The target is the transcriptional regulator MraZ from unclassified Pelagibacteraceae, possibly just one domain of it: MIMFLSSFFGIIDSKNRIAIPSSYRATIKETKEKVYLFKSLKYPCLEIHLASKINSLVKSFDEKDFFSKKNDHFKTAILSDLEEINIDNDGRFTLRETHQLFSKIKKEILFIGKGNHFEIWQQDLGEKHKLESRKKFK

The starting design is a 68-residue minibinder: LFELFKEFKDDHHIDYLLSIMKEVMSDSEEDFEKYAKRLAKYYKKNGDEGLFDFFMELLKEYFENENQ

Structure prediction before any mutation:
Amino acid sequence: MIMFLSSFFGIIDSKNRIAIPSSYRATIKETKEKVYLFKSLKYPCLEIHLASKINSLVKSFDEKDFFSKKNDHFKTAILSDLEEINIDNDGRFTLRETHQLFSKIKKEILFIGKGNHFEIWQQDLGEKHKLESRKKFK
Amino acid sequence: LFELFKEFKDDHHIDYLLSIMKEVMSDSEEDFEKYAKRLAKYYKKNGDEGLFDFFMELLKEYFENENQ
Repeated sequence: MIMFLSSFFGIIDSKNRIAIPSSYRATIKETKEKVYLFKSLKYPCLEIHLASKINSLVKSFDEKDFFSKKNDHFKTAILSDLEEINIDNDGRFTLRETHQLFSKIKKEILFIGKGNHFEIWQQDLGEKHKLESRKKFK
Repeated sequence: LFELFKEFKDDHHIDYLLSIMKEVMSDSEEDFEKYAKRLAKYYKKNGDEGLFDFFMELLKEYFENENQ
């Protein structure tokens, strides 16, 4: 079973690299899947997803509106922003400037597990999101 | 509309959603301006709270008008 749980503190280093938490790296390695990063549509954070999730997303587009020009434009807007990330032997990848600007990450990071994927937040924004989520649950 | 983009240029989440909307509505600048203005007004009032849900409502409305 693929599960990204808990939350973890992190930092971006002077070479713009981010170390993925060891438990998340172990989960990715077990799946042997490529992973993709993209800007979250729902939150001001970044998301890391497995390739199988991306394949499911693409299939859902084809099933719902297979002849619409609007669907083709929507697929372009979403899929063209995906970046396959390469995790090195030290468990790091380089965060591009466009993603740093989007997330407002300058140093401190909060990773938040969401089950089948995880999110990368600027720390203060991520902590606020966790607090707001707990309030809505109650 | 151009003035609304200038106002939000440093707010990357709203700017990202607006860029998606522009691509989706690339065949009609009139539709893009109409819906982008509504999204920007929502954001100015509410910030990120509910912004994605409202964005999806606007897209749904746009897609439903195509099917008429």

The site on MraZ includes the stretch from K39 to P44, a phenylalanine-rich region running from F61 to D81, and L101, F102 and K104. It mixes hydrophobic side chains with several lysines. All structures and binding effects described here are computed, and none has been measured. Each mutant is built on the best design so far and compared with it, beginning with the starting design, which has no reliable pose on the target.

V24Q/D27Q is predicted to bind worse. It puts glutamine in place of a hydrophobic residue in the binder's helix 2 and an acidic one in the following loop. Neither design docks convincingly, so contacts cannot explain the decline.

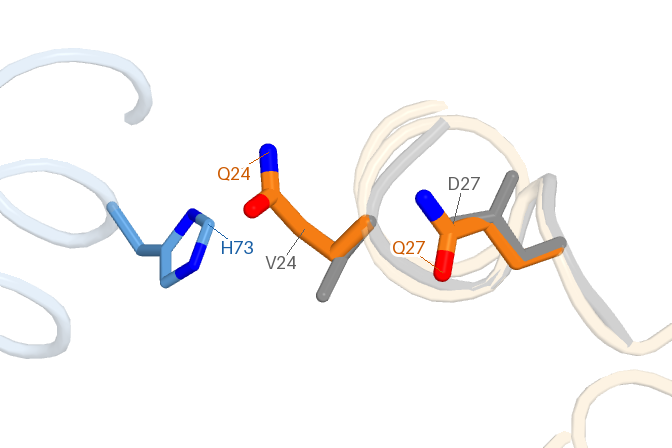
V24Q/D27Q near target H73, with the old binder laid onto the new pose; old side chains are gray, new ones orange and target residues blue. Only one of the repeated predictions is pictured each time, with dashes for its possible hydrogen bonds; a bond that most other predictions lack is treated as absent in the text.

E66Q leaves predicted affinity about the same. Removing this negative charge from binder helix 4 does nothing to settle the pose, and the swap is not kept.

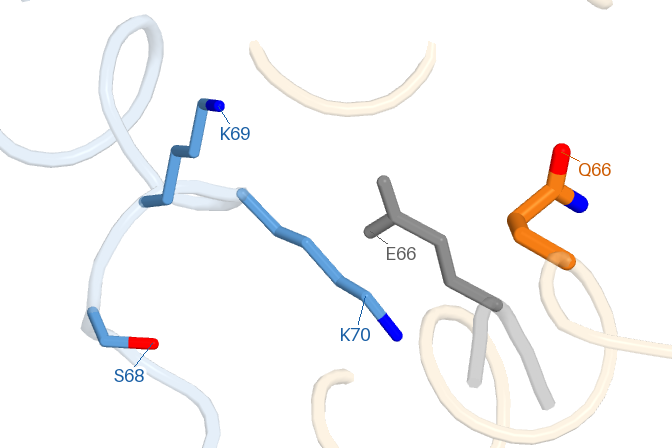
E66Q beside target S68, K69 and K70.

With Y16S/I20W/E66R, predicted affinity decreases. Binder helix 2 loses one aromatic side chain and gains a bulkier one a turn later, while a charge reverses in helix 4. The placement is still uncertain, and no single swap can be blamed.

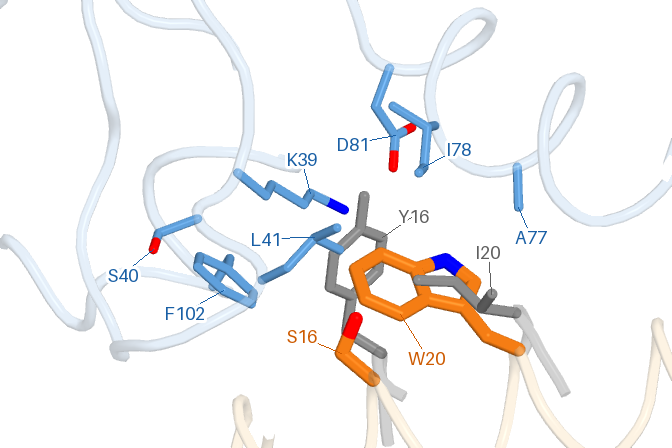
Y16S and I20W among target K39, L41, A77, I78, D81 and F102.

H12L/E66T is predicted to be harmless but no help. It does yield a defined pose, with binder L12 against target L101 and F102 and binder T66 making no consistent contact. Leucine suits those hydrophobic neighbors, but with no overall gain the starting design stays.

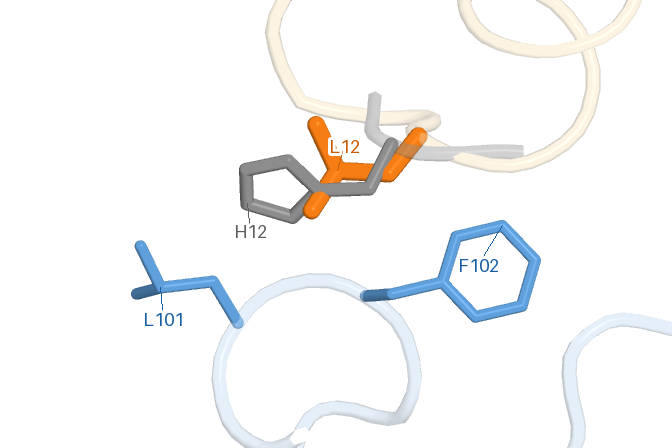
H12L next to target L101 and F102.

E23H/E66D makes no appreciable difference to predicted binding. One binder glutamate becomes histidine, another becomes a shorter acid, and there is no trustworthy interface to interpret.

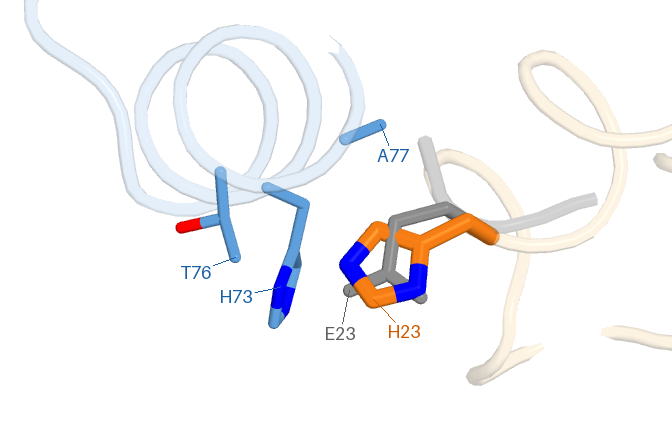
E23H near target H73, T76 and A77.

L17Y/E23D/F52M is predicted to be harmful. Reshaping two of the binder's hydrophobic residues could disturb either its own packing or its fit to MraZ, but without a settled pose the cause remains open.

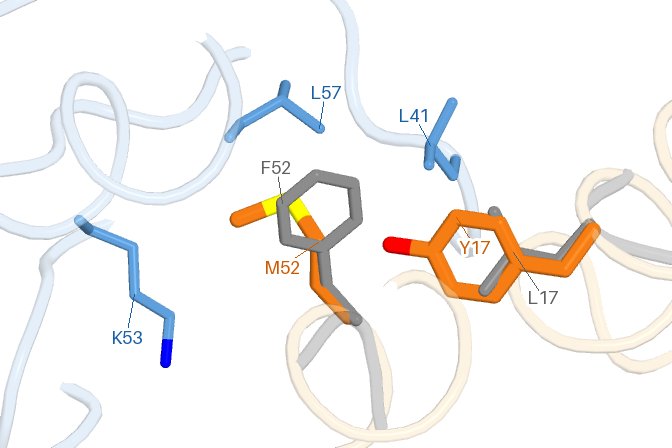
F52M and L17Y with target L41, K53 and L57, the old binder laid onto the new pose.

H12P is predicted to bind better and becomes the best design so far. The binder now has a defined pose, with P12 resting on target F102 and K104. Proline usually disrupts helices, but it is often welcome in the first turn, and this position lies near the start of helix 2. Since leucine also reaches target F102 without a gain (alongside E66T), proline's shape or backbone rigidity may matter more than hydrophobicity alone.

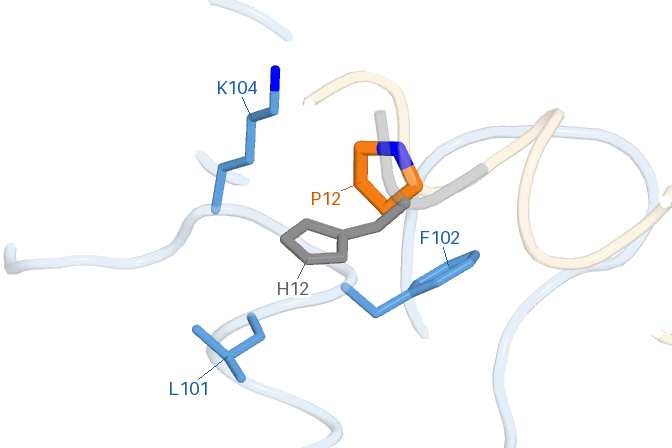
H12P with target L101, F102 and K104.

Predicted affinity decreases sharply with F52H/L59A/F63Y. Beforehand, these helix 4 residues form a hydrophobic face: binder F52 lies on target L41 and K42, binder L59 on target F74, and binder F63 on target F66, F67 and K70. The mutant no longer docks reliably. A smaller, more polar face probably fits this surface poorly, though the three effects cannot be separated here.

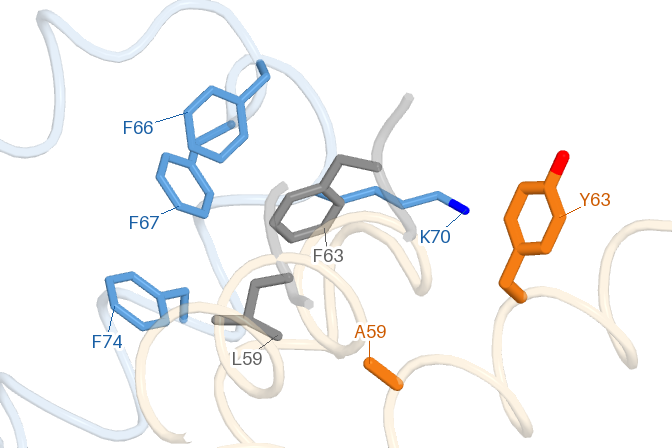
F63Y and L59A with target F66, F67, K70 and F74, the mutant laid onto the earlier design's pose.

H13Y/Y16H/S26K is predicted to be helpful, and all three swaps carry forward. Binder H13 already touches target L41 through P44 and hydrogen-bonds to the L41 backbone. Tyrosine keeps all that, adding a bond to the target's K42 backbone and contact with F102. At binder position 16, histidine gives up target L41, retains K39 and F102, and bonds to the K39 backbone. Binder K26, in the loop, only grazes target H73, as serine did.

Elsewhere, binder D27 gains a hydrogen bond to target H73, and binder F52 and M56 reach target F61. Binder D10 loses its backbone bond to target K104, and binder I20 leaves target F74 and I78. The new bonds to the target's backbone plausibly anchor helix 2, but the credit belongs to the set.

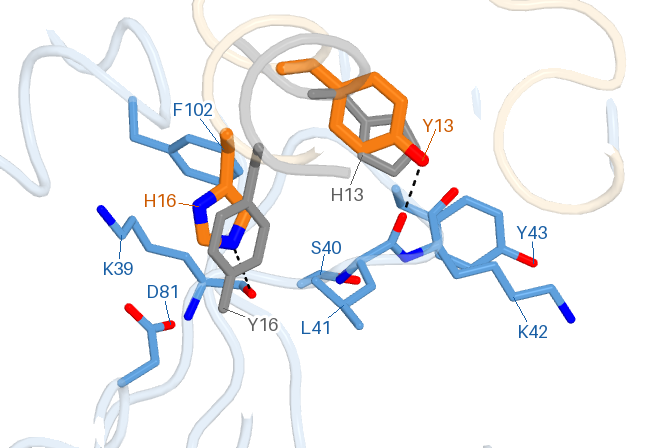
H13Y and Y16H beside target K39 through Y43, D81 and F102.

D10E is predicted to be neutral and is not retained. Either acid in this binder loop only brushes target K104, so the extra length produces no salt bridge.

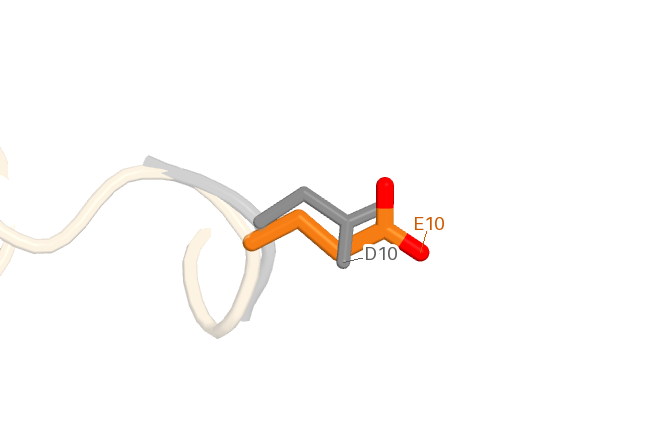
D10E, with no target residue close enough to be drawn.

F52M/N67Q is predicted to bind far worse. In the best design so far, binder F52 sits against target L41, K42 and F61, and binder N67 against target K70; after the swaps, the pose is uncertain. Flexible methionine may be a poor substitute for a flat aromatic ring, although the longer amide at 67 could contribute.

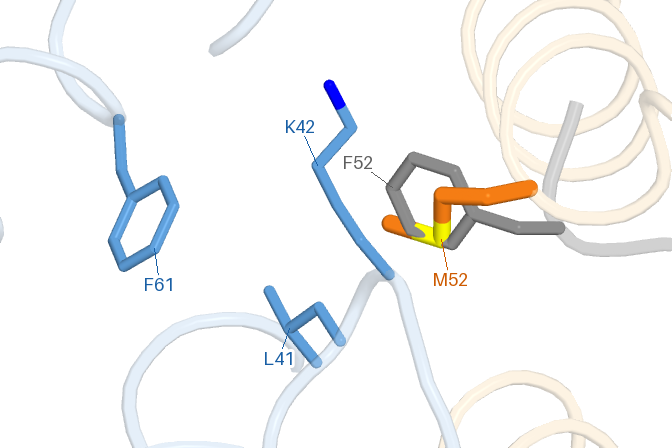
F52M among target L41, K42 and F61.

Y13F/F52A brings a large decrease in predicted affinity. Binder F13 keeps the same packing partners but, lacking the hydroxyl, loses the bonds to the target's L41 and K42 backbone. Binder A52 reaches only target K42, leaving L41 and F61. Binder H16, L17 and M56 also lose, respectively, the bond to target K39 and the contacts with target L41 and F61. New contacts between binder Y62 and target K70 do not make up for this. Both the missing hydroxyl and the missing ring are plausible causes.

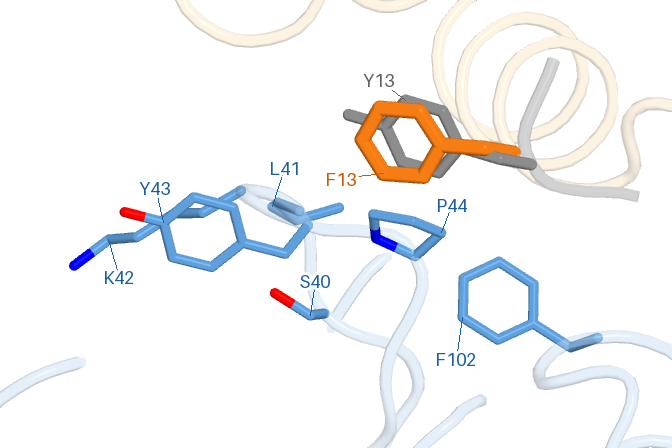
Y13F with target S40 through P44 and F102.

L59D is predicted to be very harmful. Binder L59 nestles against target F67 and F74, and with aspartate there the binder has no dependable placement. Burying a carboxylate against two phenylalanines would be costly, and the loss of leucine's bulk may matter as well.

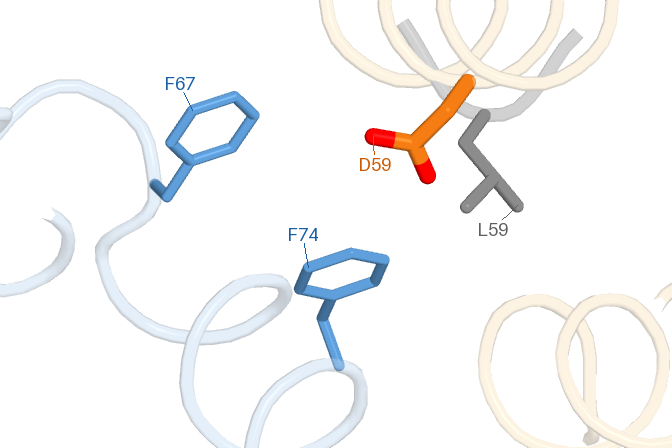
L59D facing target F67 and F74.

Predicted binding holds steady with E23D, which is not kept. Binder E23 leans on target A77, whereas the shorter aspartate only skims H73 and A77. That helix 2 contact appears to contribute little.

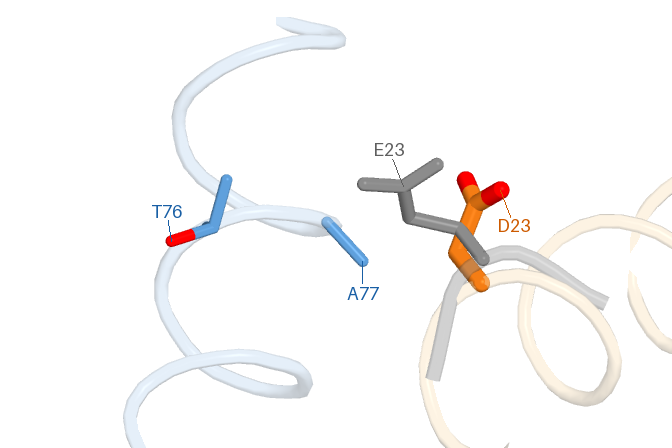
E23D near target T76 and A77.

L59A is predicted to bind much worse. The binder again loses its defined pose when the leucine that meets target F67 and F74 is replaced. Alanine is uncharged and favors helices, so charge alone cannot account for both results at this position. The likelier common cause is the loss of a large hydrophobic side chain.

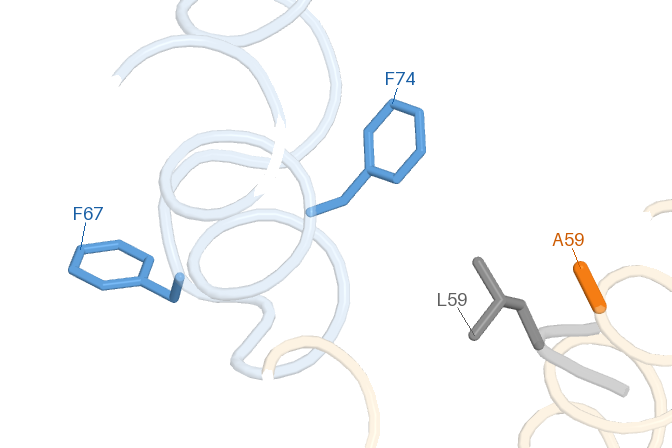
L59A facing target F67 and F74.

For P12A/L17V, predicted affinity decreases steeply. Binder P12 had been touching target F102 and K104, and binder L17 target L41, but the mutant cannot be placed with confidence. Alanine lacks proline's rigid ring, while valine is shorter than leucine and less comfortable in a helix. Either swap could unsettle helix 2.

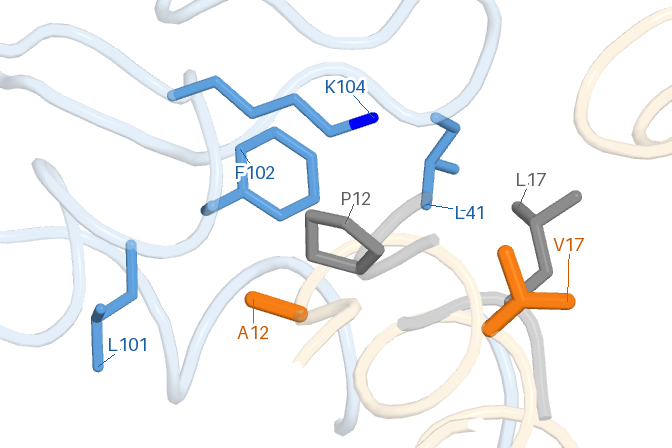
P12A/L17V with target L41, L101, F102 and K104.

E66L/N67D increases predicted affinity and becomes the best design so far. At the end of helix 4, binder D67 turns a simple contact with target K70 into a salt bridge. Binder L66 gives up glutamate's hydrogen bond to target N71 and only lightly touches K70 and N71. Binder E23 and M56 also slip off target A77 and F61, respectively. The charge pairing is the most apparent explanation, though neither swap is tested alone.

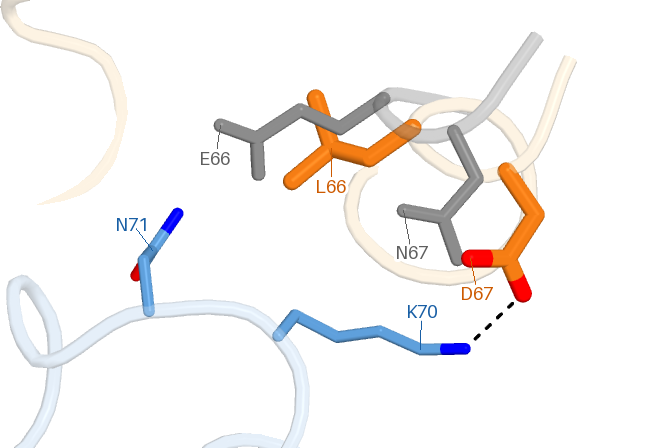
N67D and E66L beside target K70 and N71.

P12H/H16Y/D67N is predicted to be strongly harmful. Restoring these three starting residues removes the proline that rests on target F102 and K104, the histidine that bonds to the target's K39 backbone, and the charge that pairs with target K70. The pose becomes unreliable even with binder Y13 present, which supports the three as a group without ranking them.

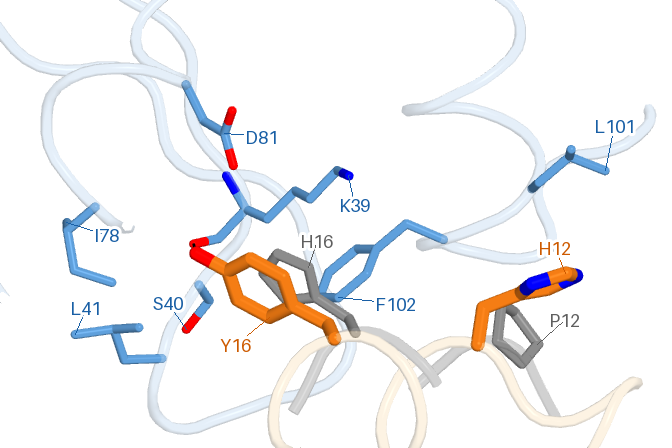
H16Y and P12H among target K39, L41, I78, D81, L101 and F102.

L1M/F52Y is predicted to bind about equally well and is not adopted. Binder position 1 makes no lasting target contact either way, and binder Y52 meets target L41, K42 and F61 just as phenylalanine does. Binder P12 picks up target L101, and binder I20 and E23 reach target A77, without a net benefit. Position 52 seems to tolerate a hydroxyl as long as the six-membered ring remains.

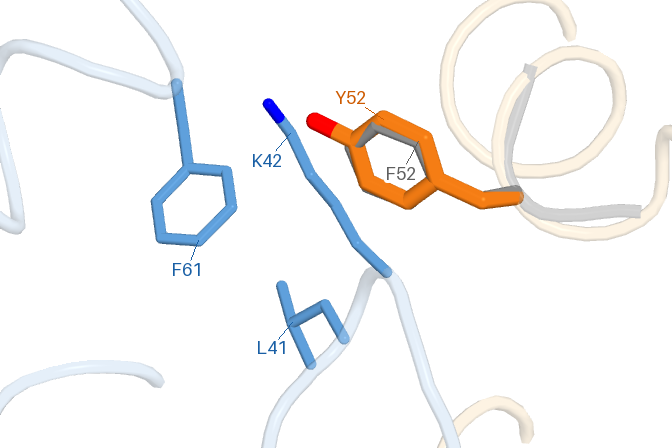
F52Y among target L41, K42 and F61.

The best design overall carries H12P/H13Y/Y16H/S26K/E66L/N67D, has a confidently modelled interface, and is predicted to bind far better than the start: LFELFKEFKDDPYIDHLLSIMKEVMKDSEEDFEKYAKRLAKYYKKNGDEGLFDFFMELLKEYFENLDQ

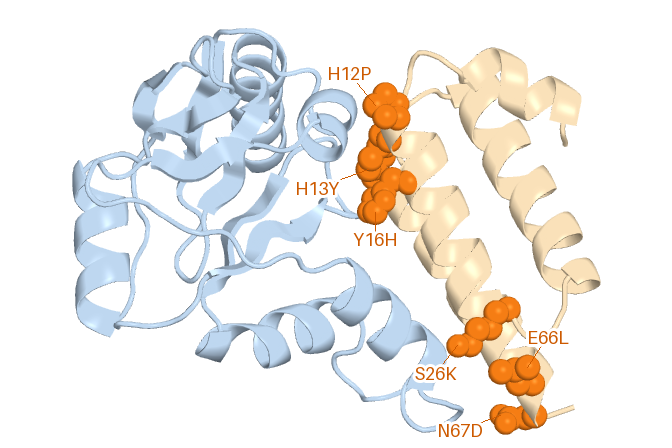
The whole final complex, with the target pale blue, the binder pale orange and side chains that differ from the start as orange spheres.

The predictions favor a binder that holds MraZ with two helices. On helix 2, they favor proline at 12, against target F102 and K104, and rings that can also hydrogen-bond at 13 and 16: tyrosine for the target's L41 and K42 backbone, histidine for its K39 backbone. Only the proline's benefit is shown by a single swap. Binder L17 and I20 add hydrophobic cover for target L41, binder V24 meets target F74, and the binder's loop residues K26 and D27 engage target H73.

On helix 4, they favor large hydrophobic side chains facing the target's phenylalanines. Leucine at 59, against target F67 and F74, has the clearest support. Position 52 takes phenylalanine or tyrosine, and binder F63 covers target F66, F67 and K70, flanked by binder M56, K60 and E64. Aspartate at 67, introduced together with leucine at 66, supplies a partner for target K70.

The predictions argue against shrinking or charging binder position 59. They also disfavor every mutant with histidine, methionine or alanine at 52, and those that remove P12 or the Y13 hydroxyl, although these always come with other swaps. Conservative changes at binder positions 1, 10 and 23 are expected to make little difference.